The target was a bacterial MbtH domain protein, from a family of small partners of nonribosomal peptide synthetases. Its site spanned strands, loops and helices, mixing exposed aromatic and aliphatic side chains with polar and charged ones.

The target sequence: MNNPFDNESGEFVVLINDEGQHSLWPTFRETPKGWRIAFGEGGRSRAECLGYIEQAWTDIRPLSLRA

The starting antibody Fv, numbered sequentially along each chain: VH: QVQLVQSGAEVKKPGSSVKVSCKASGGTFSDLDISWVRQAPGQGLEWMGGIILDLDVTNYAQKFQGRVTITADESTSTAYMELSSLRSEDTAVYYCARLPGIDIDDPIDVWGQGTTVTVSS VL: QSVLTQPPSVSEAPRQRVTISCSGSSSNIGRYYFNWYQQLPGKAPKLLIYYNNKRASGVSDRFSGSKSGTSASLAISGLQSEDEADYYCAAQDLITFRWVFGGGTQLTVL

In silico complex, binder last:
Amino acid sequence: MNNPFDNESGEFVVLINDEGQHSLWPTFRETPKGWRIAFGEGGRSRAECLGYIEQAWTDIRPLSLRA
Amino acid sequence: QVQLVQSGAEVKKPGSSVKVSCKASGGTFSDLDISWVRQAPGQGLEWMGGIILDLDVTNYAQKFQGRVTITADESTSTAYMELSSLRSEDTAVYYCARLPGIDIDDPIDVWGQGTTVTVSS
Amino acid sequence: QSVLTQPPSVSEAPRQRVTISCSGSSSNIGRYYFNWYQQLPGKAPKLLIYYNNKRASGVSDRFSGSKSGTSASLAISGLQSEDEADYYCAAQDLITFRWVFGGGTQLTVL
């Protein structure tokens, strides 16, 4: 498997940054600085993580621009 | 300080393949994510794909999936990009680069000098 | 995922301010974060802005980046003749981690 970010059988978490952006992140890679786990601690399926993002990130505008 | 040095210019016929090398020095090779970006004459930059070196994981642009292969040799600190089934529109300068990712503390930007590939009949 | 759109060219007088836009053609563009690159003739690209709005080391504070909904902007104030170059936005998709570059903008300082 050459594209782990597309791997439907892989384990992922959902990360979030201070701007409210969400990222799908494979569990085999360290969480990058500036991001924290928002969902899927310990690993979840790609579909579960994408479902969380779809529900949680309903306004894609950066938080710094919503005022 | 990381430097990326690429192999020399190539002239190729349509239907053949080209393999461009990218040697890293002045840093820790396995800590790099290496991308390949090309630029046709008078045109813009086009990302082809990349490799996460410490995991040996590749990610390709959809346009190039099936034609491009990116590999690395840790023992020589060298990454490679091979593009097959060359056409005249593949004539371009090919860059290897380290692009800053989503880590807020990792602003490292390094580009190789570019490798001109000319595809002519 | 759609191509990032930049104006093909912009021009402005010395000492003035110019803004270069970079907009997505898809509702998912907000899932990106942006870098901006300067490319002088015959040279490799050079990073100006990373992580949407952070200046790279050694880059003048005349350069600033911002992101708004489905678009990003590079602003250059106090224009100088050495700012004549091509400018590219680049975005990384936060789901697939694939990169896309905008078509580039040629800046002329008149």
């Amino acid at each position: 498997m050459n594209n782990p970010f597309d791997n439907e059988s892989g384990e992922f978490v959902v990360l979030i940054n201070d701007e409210g952006q969400h990222s799908l992140w494979p569990t085999f890679r360290e969480t990058p600085k500036g991001w924290r786990i928002a969902f899927g601690e310990g690993g979840r399926s790609r579909a579960e993580c994408l479902g969380y993002i779809e529900q949680a990130w309903t306004d894609i505008r950066p938080l710094s621009l919503r005022a | 300080q990381v430097q990326l040095v690429q192999s020399g210019a190539e002239v190729k016929k349509p239907g053949s393949s080209v393999k461009v090398s990218c040697k890293a020095s002045g840093g820790t090779f396995s800590d790099l994510d290496i991308s390949w970006v090309r630029q046709a004459p008078g045109q813009g930059l086009e990302w082809m794909g990349g490799i996460i070196l410490d995991l040996d994981v590749t990610n390709y642009a959809q346009k190039f999936q099936g034609r491009v292969t990116i590999t690395a040799d840790e023992s020589t600190s060298t990454a490679y990009m091979e593009l097959s089934s060359l056409r005249s529109e593949d004539t371009a300068v090919y860059y290897c680069a380290r692009l800053p990712g989503i880590d807020i503390d990792d602003p490292i930007d390094v580009w190789g000098q570019g490798t001109t590939v000319t595809v002519s009949s | 995922q759609s191509v990032l759109t930049q104006p093909p060219s912009v021009s402005e007088a010395p000492r003035q301010r110019v803004t270069i836009s970079c907009s997505g053609s898809s509702s998912n563009i907000g899932r990106y974060y942006f870098n901006w690159y300067q490319q002088l003739p015959g040279k490799a690209p050079k990073l100006l802005i990373y992580y949407n709005n952070k200046r790279a080391s050694g880059v003048s504070d005349r350069f600033s980046g911002s992101k708004s909904g489905t678009s990003a902007s590079l602003a250059i104030s106090g224009l100088q003749s050495e700012d004549e170059a091509d400018y590219y936005c680049a975005a990384q998709d936060l789901i697939t981690f694939r990169w896309v570059f905008g078509g580039g903008t040629q800046l002329t300082v008149l």

All structures and binding outcomes here came from computation, and none was measured.

At the start, the heavy chain covered the target's loops from Phe28 to Trp35, with heavy-chain Asp33 forming a salt bridge to target Arg29. The light-chain CDR-L3 ran along target Gln21 to Trp25 and reached Phe5, Asp6 and Leu50, while CDR-L1 met Gln21 and Trp57.

The first trial combined heavy-chain Thr28Ile + Thr58Ser + Ile102Met, and predicted affinity was higher. Position 28 stayed away from the target, and position 58 gave up a faint contact with its N-terminus. In CDR-H3, methionine lay against target Trp25, Pro32 and Trp35 as isoleucine had, keeping the backbone hydrogen bond to Trp35. Light-chain Tyr51 also gained a hydrogen bond to that tryptophan. This trial alone could not apportion the credit, and all three substitutions entered the working design.

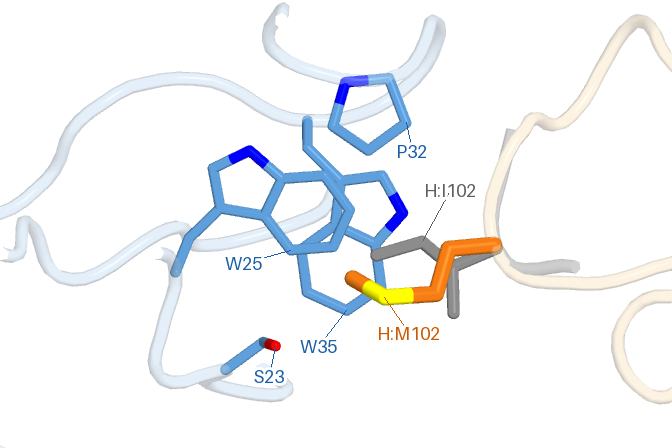
Heavy-chain Ile102Met beside target Ser23, Trp25, Pro32 and Trp35, with the old side chain gray, the new one orange and target residues blue. Only one of the repeated predictions is pictured each time, with dashes for its possible hydrogen bonds; the text goes by what most predictions agree on, which may be fewer bonds.

With light-chain Tyr33Ile, the antibody was predicted to bind more tightly. This CDR-L1 tyrosine had only grazed target Gln21, and isoleucine lightly brushed Asn17, Gln21 and Trp35. A compact hydrophobic side chain may have fitted better beside the tryptophan, though such faint contacts explained little. The substitution was kept.

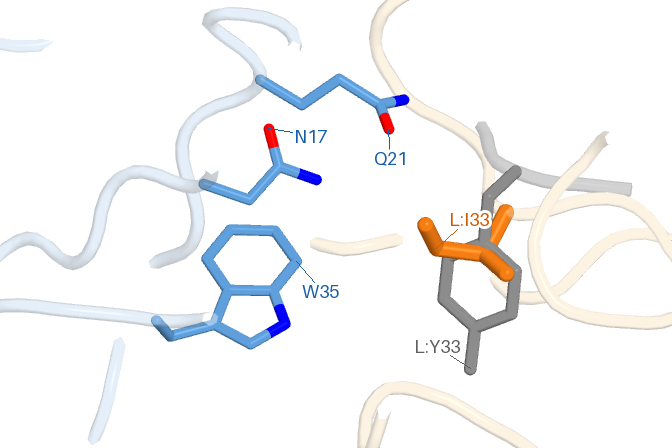
Light-chain Tyr33Ile with target Asn17, Gln21 and Trp35.

Light-chain Arg98Tyr ranked lower than the working design. Arginine had formed a salt bridge from CDR-L3 to target Asp6, whereas tyrosine found no lasting partner. Losing the charge pair was the likely cost, and arginine stayed.

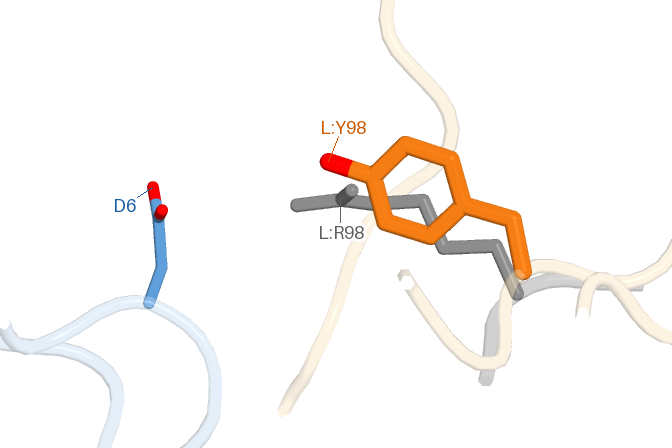
Light-chain Arg98Tyr with target Asp6.

For light-chain Tyr51His + Leu94Phe + Phe97Trp, predicted affinity was far lower. Histidine lost the tyrosine's hydrogen bonds to target Asn17 and Trp35. Phenylalanine at 94 still touched target Ser23 and Trp35, but the Gln21 contact and the backbone hydrogen bonds to Ser23 and Leu24 disappeared. Tryptophan at 97 kept target Phe5 and Trp25 and let go of Leu24. Any of these could have mattered, and none was kept.

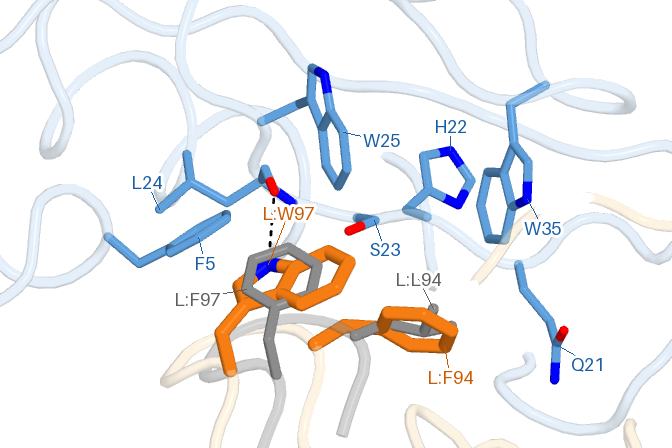
Light-chain Leu94Phe + Phe97Trp with target Phe5, Gln21, His22, Ser23, Leu24, Trp25 and Trp35.

The next trial took light-chain Leu94Phe alone, and it ranked far lower. Again the contact with target Gln21 and the hydrogen bonds to Ser23 and Leu24 vanished. Leucine apparently let the CDR-L3 backbone sit close to the target strand, while the larger, rigid ring held it off. This substitution was enough by itself to produce a large drop, and it was discarded.

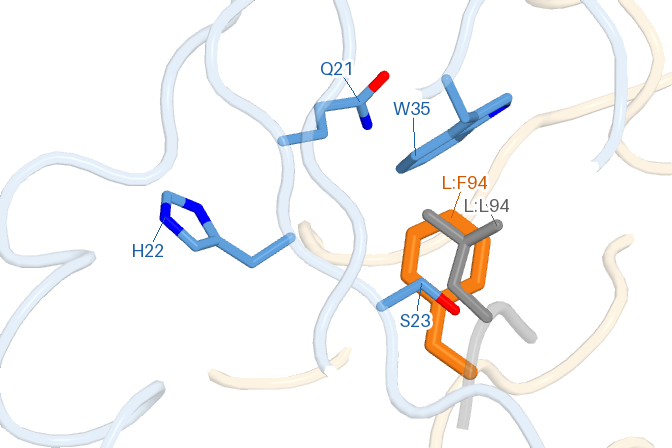
Light-chain Leu94Phe with target Gln21, His22, Ser23 and Trp35.

Light-chain Gln92Leu had a positive predicted effect. Neither side chain made steady contact with the target, but new contacts appeared nearby: light-chain Asn28 with target Trp57, light-chain Ile95 with target Ile53, and light-chain Phe97 with target Arg29. The benefit was presumably indirect, perhaps through how CDR-L3 and its neighboring loop were seated. Leucine joined the working design.

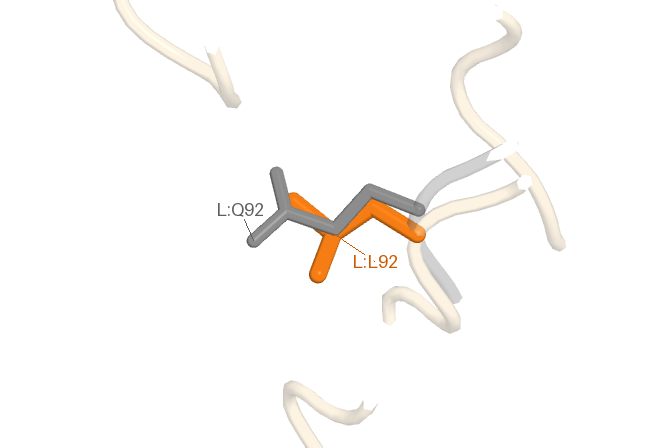
Light-chain Gln92Leu, with no target residue close enough to be drawn.

Light-chain Tyr51Met left predicted affinity about the same. The CDR-L2 tyrosine had hydrogen-bonded to target Asn17 and Trp35, while methionine merely skimmed Trp35. Those bonds seemed to add little net benefit, as can happen when water is an equally good partner. Tyrosine remained.

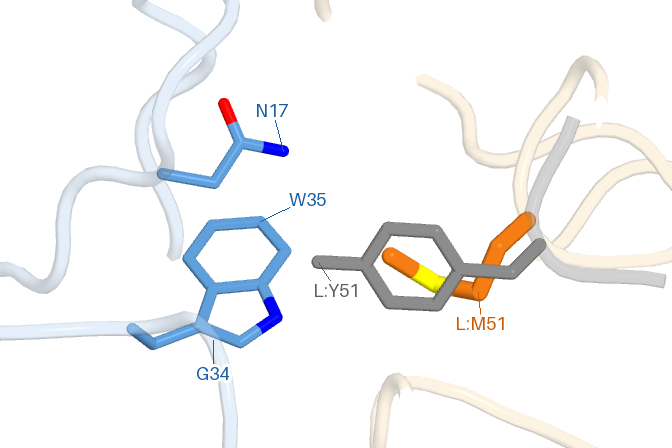
Light-chain Tyr51Met with target Asn17, Gly34 and Trp35.

Heavy-chain Ile104Val also ranked about level with the working design. Valine preserved the backbone-to-backbone hydrogen bond from CDR-H3 to target Lys33 and still rested against Lys33 and Gly34. Isoleucine's extra carbon appeared dispensable, but with nothing gained, the substitution was not adopted.

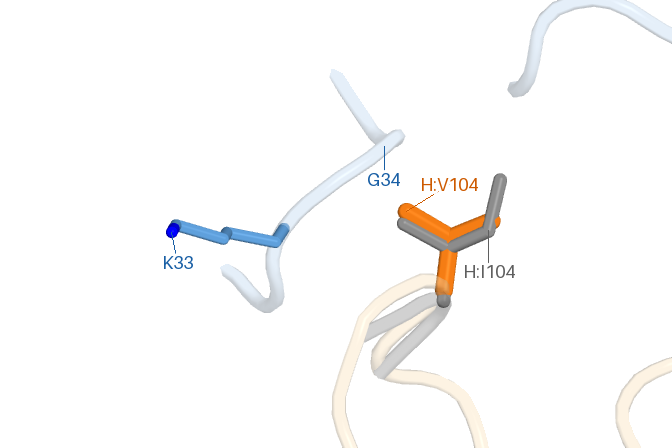
Heavy-chain Ile104Val with target Lys33 and Gly34.

The predicted effect of light-chain Gly30Phe was neutral. The backbone hydrogen bond from CDR-L1 to target Gln21 survived, and the ring added a contact with target Arg61. There was evidently room for bulk here, though the added contact brought no clear reward, so glycine stayed.

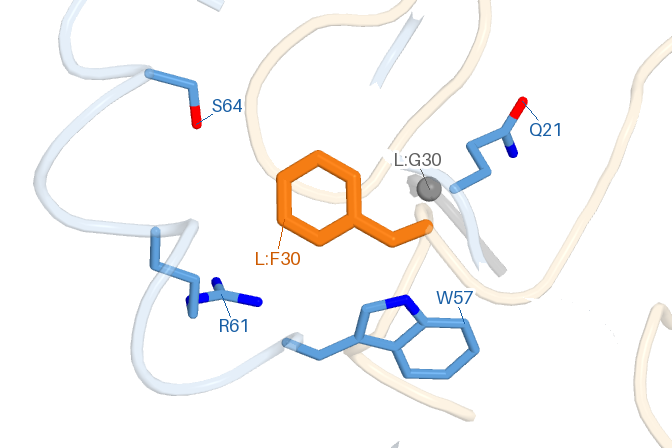
Light-chain Gly30Phe with target Gln21, Trp57, Arg61 and Ser64.

A design carrying light-chain Tyr32Leu + Asn52Ala + Phe97Tyr was predicted to bind far more weakly. Position 32 kept its backbone hydrogen bond to target Gln21, but alanine could not replace the CDR-L2 asparagine's bonds to Glu19 and Gln21. Tyrosine at 97 retained target Phe5 and Trp25 and lost Arg29. Light-chain Gly30 also lost its bond to target Gln21. The missing polar contacts and the added hydroxyl were both plausible causes, and the whole set was dropped.

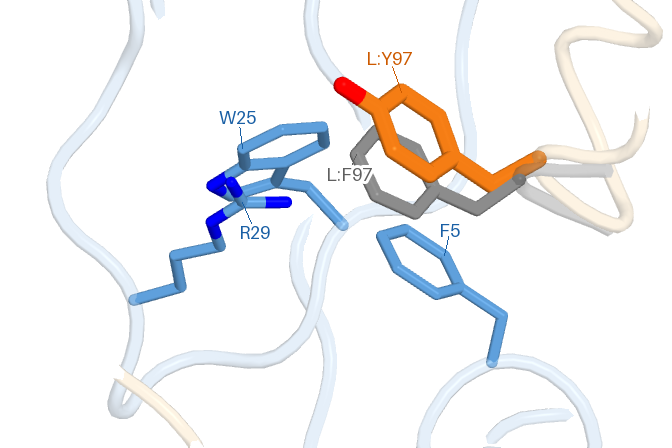
Light-chain Phe97Tyr with target Phe5, Trp25 and Arg29.

Heavy-chain Asp105Gln + light-chain Arg31Ile + light-chain Leu94Phe ranked far lower. Glutamine stayed against target Lys33, while isoleucine lost the arginine's contact with target Trp57. Phenylalanine once more gave up the hydrogen bonds to target Ser23 and Leu24, along with contacts to Gln21 and His22. Since Leu94Phe had been so costly alone, the other substitutions could not be judged, and none was carried forward.

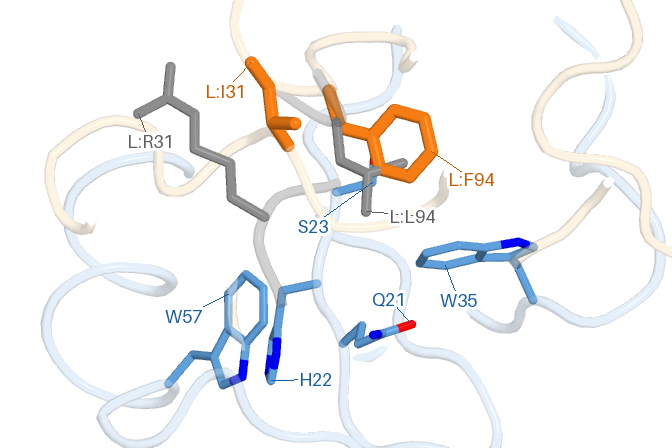
Light-chain Leu94Phe + Arg31Ile with target Gln21, His22, Ser23, Trp35 and Trp57.

After light-chain Ile95Val, predicted affinity was much lower. From CDR-L3, isoleucine had reached a hydrophobic patch formed by target Leu24, Leu50, Ile53 and Trp57, and valine touched only Leu50. The same trimming that had been tolerated at heavy-chain 104 seemed here to leave a closely fitted site underfilled. Isoleucine was retained.

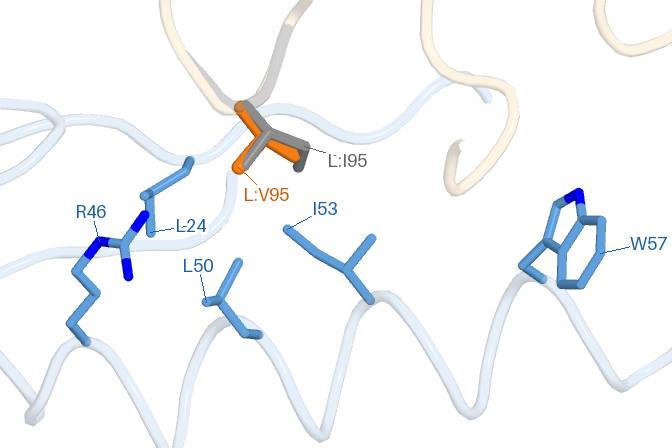
Light-chain Ile95Val with target Leu24, Arg46, Leu50, Ile53 and Trp57.

Light-chain Ile33Asp had a strongly negative predicted effect. Isoleucine by now rested against target Trp35, but with aspartate the complex could not be modelled reliably, so there were no new contacts to read. Placing a charge against that nonpolar ring would probably have carried a desolvation cost. The working design was unchanged.

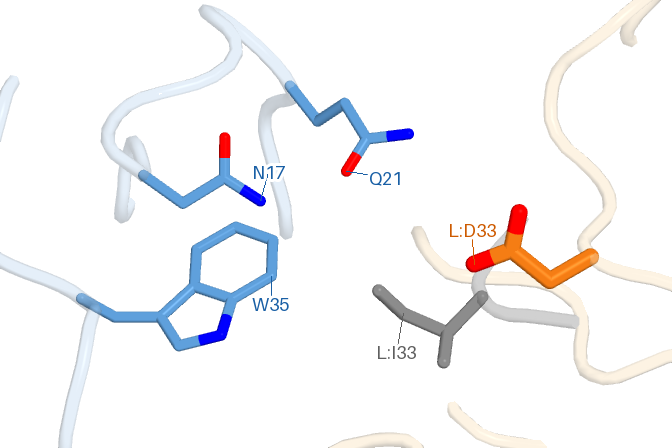
Light-chain Ile33Asp with target Asn17, Gln21 and Trp35.

Heavy-chain Met102Ile, which restored the original residue, was predicted to bind more weakly. Both side chains touched target Trp25, Pro32 and Trp35 with the same backbone hydrogen bond, although light-chain Phe97 lost its contact with target Arg29. The local contacts did not explain the difference, but flexible, unbranched methionine may have settled better among the rings. It stayed, now with evidence of a contribution of its own.

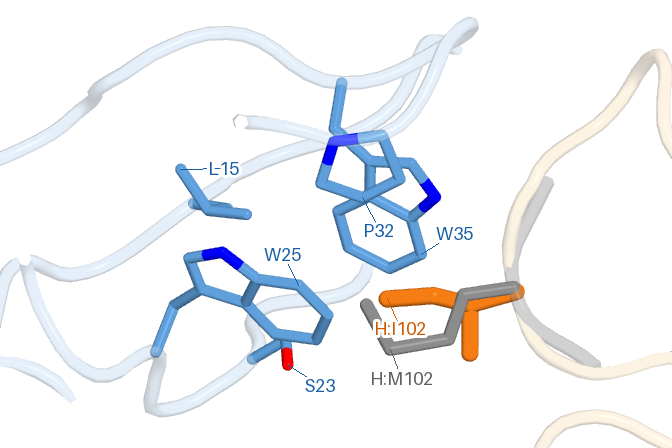
Heavy-chain Met102Ile with target Leu15, Ser23, Trp25, Pro32 and Trp35.

Predicted affinity was lower with heavy-chain Ile104Leu. Leucine kept the backbone bond to target Lys33 and the contacts with Lys33 and Gly34, but neighboring heavy-chain Asp105 lost touch with that lysine. Isoleucine and valine both branch at the beta carbon and leucine does not, so that branching may have helped shape the loop. Leucine was set aside.

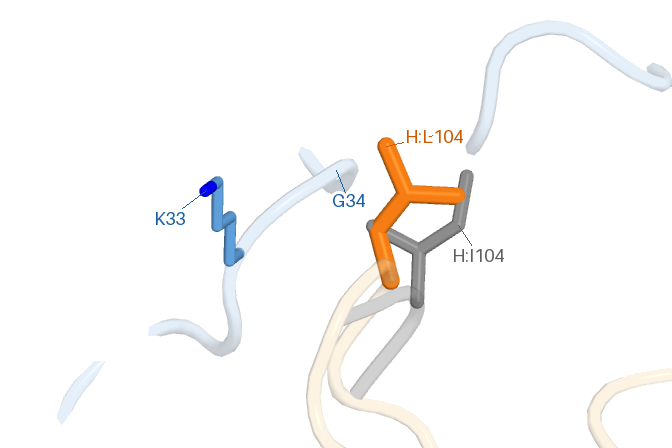
Heavy-chain Ile104Leu with target Lys33 and Gly34.

The combination heavy-chain Ser58Glu + light-chain Tyr51His + light-chain Ile95Leu ranked much lower. Glutamate, like serine, only skimmed the target's N-terminus, and histidine reduced the hydrogen bonds with target Asn17 and Trp35 to faint contacts. Leucine at 95 held only target Leu50, losing Leu24, Ile53 and Trp57 just as valine had. That resemblance made it the leading suspect, although it was not tested alone. None of these was kept.

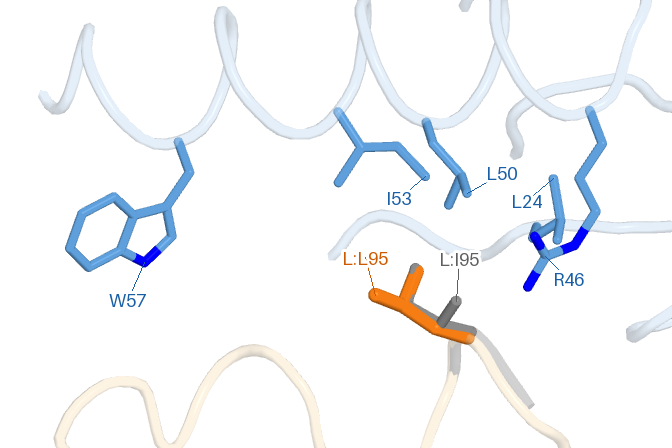
Light-chain Ile95Leu with target Leu24, Arg46, Leu50, Ile53 and Trp57.

Light-chain Gly30Ser made no clear difference to predicted affinity. Serine kept the hydrogen bond to target Gln21, as phenylalanine had, which fitted a position that worked through its backbone. Glycine again remained.

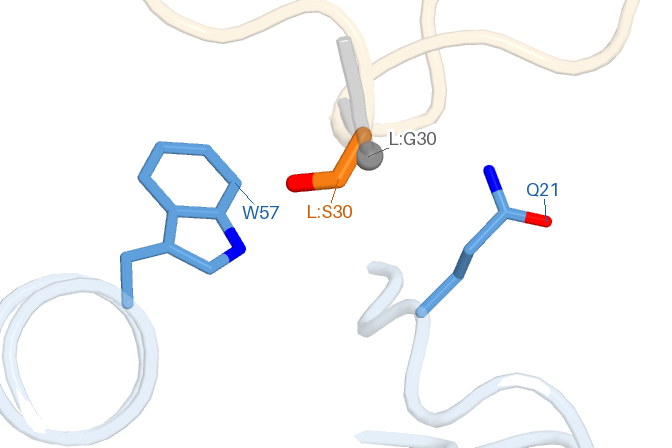
Light-chain Gly30Ser with target Gln21 and Trp57.

With light-chain Phe97Arg, the antibody was predicted to bind much more weakly. Arginine still lay against target Phe5 and Trp25 and even added hydrogen bonds to Ser23 and the backbone of Leu24. However, the contact with target Arg29 went, as did those of light-chain Arg31 with target Trp57 and light-chain Ile95 with target Leu50. The new bonds probably could not repay putting a positive charge among aromatic rings and near another arginine. Phenylalanine stayed.

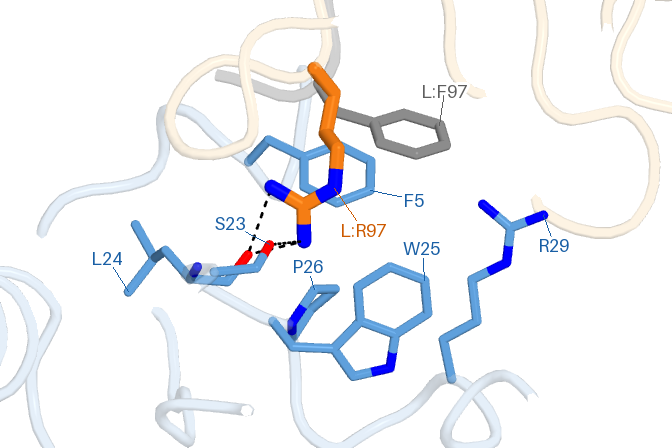
Light-chain Phe97Arg with target Phe5, Ser23, Leu24, Trp25, Pro26 and Arg29.

The best design overall carried heavy-chain Thr28Ile + Thr58Ser + Ile102Met and light-chain Tyr33Ile + Gln92Leu. It ranked far higher than the starting antibody, and its interface was predicted with confidence.

Its sequence: VH: QVQLVQSGAEVKKPGSSVKVSCKASGGIFSDLDISWVRQAPGQGLEWMGGIILDLDVSNYAQKFQGRVTITADESTSTAYMELSSLRSEDTAVYYCARLPGMDIDDPIDVWGQGTTVTVSS VL: QSVLTQPPSVSEAPRQRVTISCSGSSSNIGRYIFNWYQQLPGKAPKLLIYYNNKRASGVSDRFSGSKSGTSASLAISGLQSEDEADYYCAALDLITFRWVFGGGTQLTVL

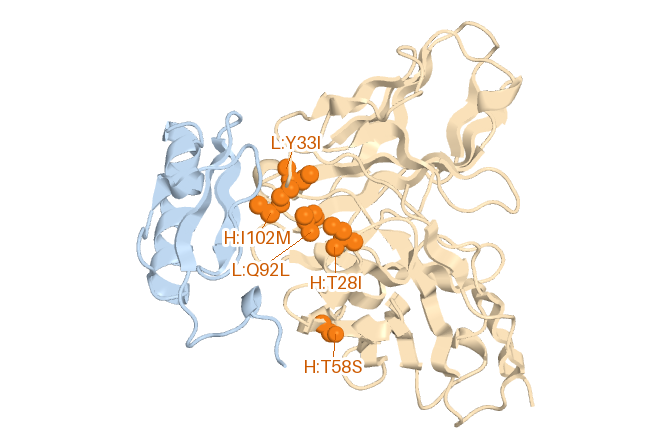
The whole final complex, with the target pale blue, the antibody pale orange and the side chains that differ from the start shown as orange spheres.

Taken together, the predictions favored a closely fitted, largely hydrophobic light-chain CDR-L3. That meant leucine at 94, with its backbone bonded to target Ser23 and Leu24; isoleucine at 95, against target Leu24, Leu50, Ile53 and Trp57; and phenylalanine at 97, against target Phe5 and Trp25. Leucine at 92 appeared to support the loop indirectly. Around target Trp35, they favored methionine at heavy-chain 102 and isoleucine at light-chain 33, with a beta-branched residue at heavy-chain 104 beside target Lys33 and Gly34.

Charge was favored where it had a partner, as with light-chain Arg98 and target Asp6. The final model also paired heavy-chain Asp33 with target Arg29 and light-chain Lys67 with target Glu19, though neither was tested. Light-chain 30 tolerated both small and large side chains, and light-chain 51 accepted methionine. The predictions argued against an aromatic ring at light-chain 94, a shorter side chain at 95, removing the charge at 98, and introducing the charges tried at light-chain 33 and 97, beside the target's aromatic rings.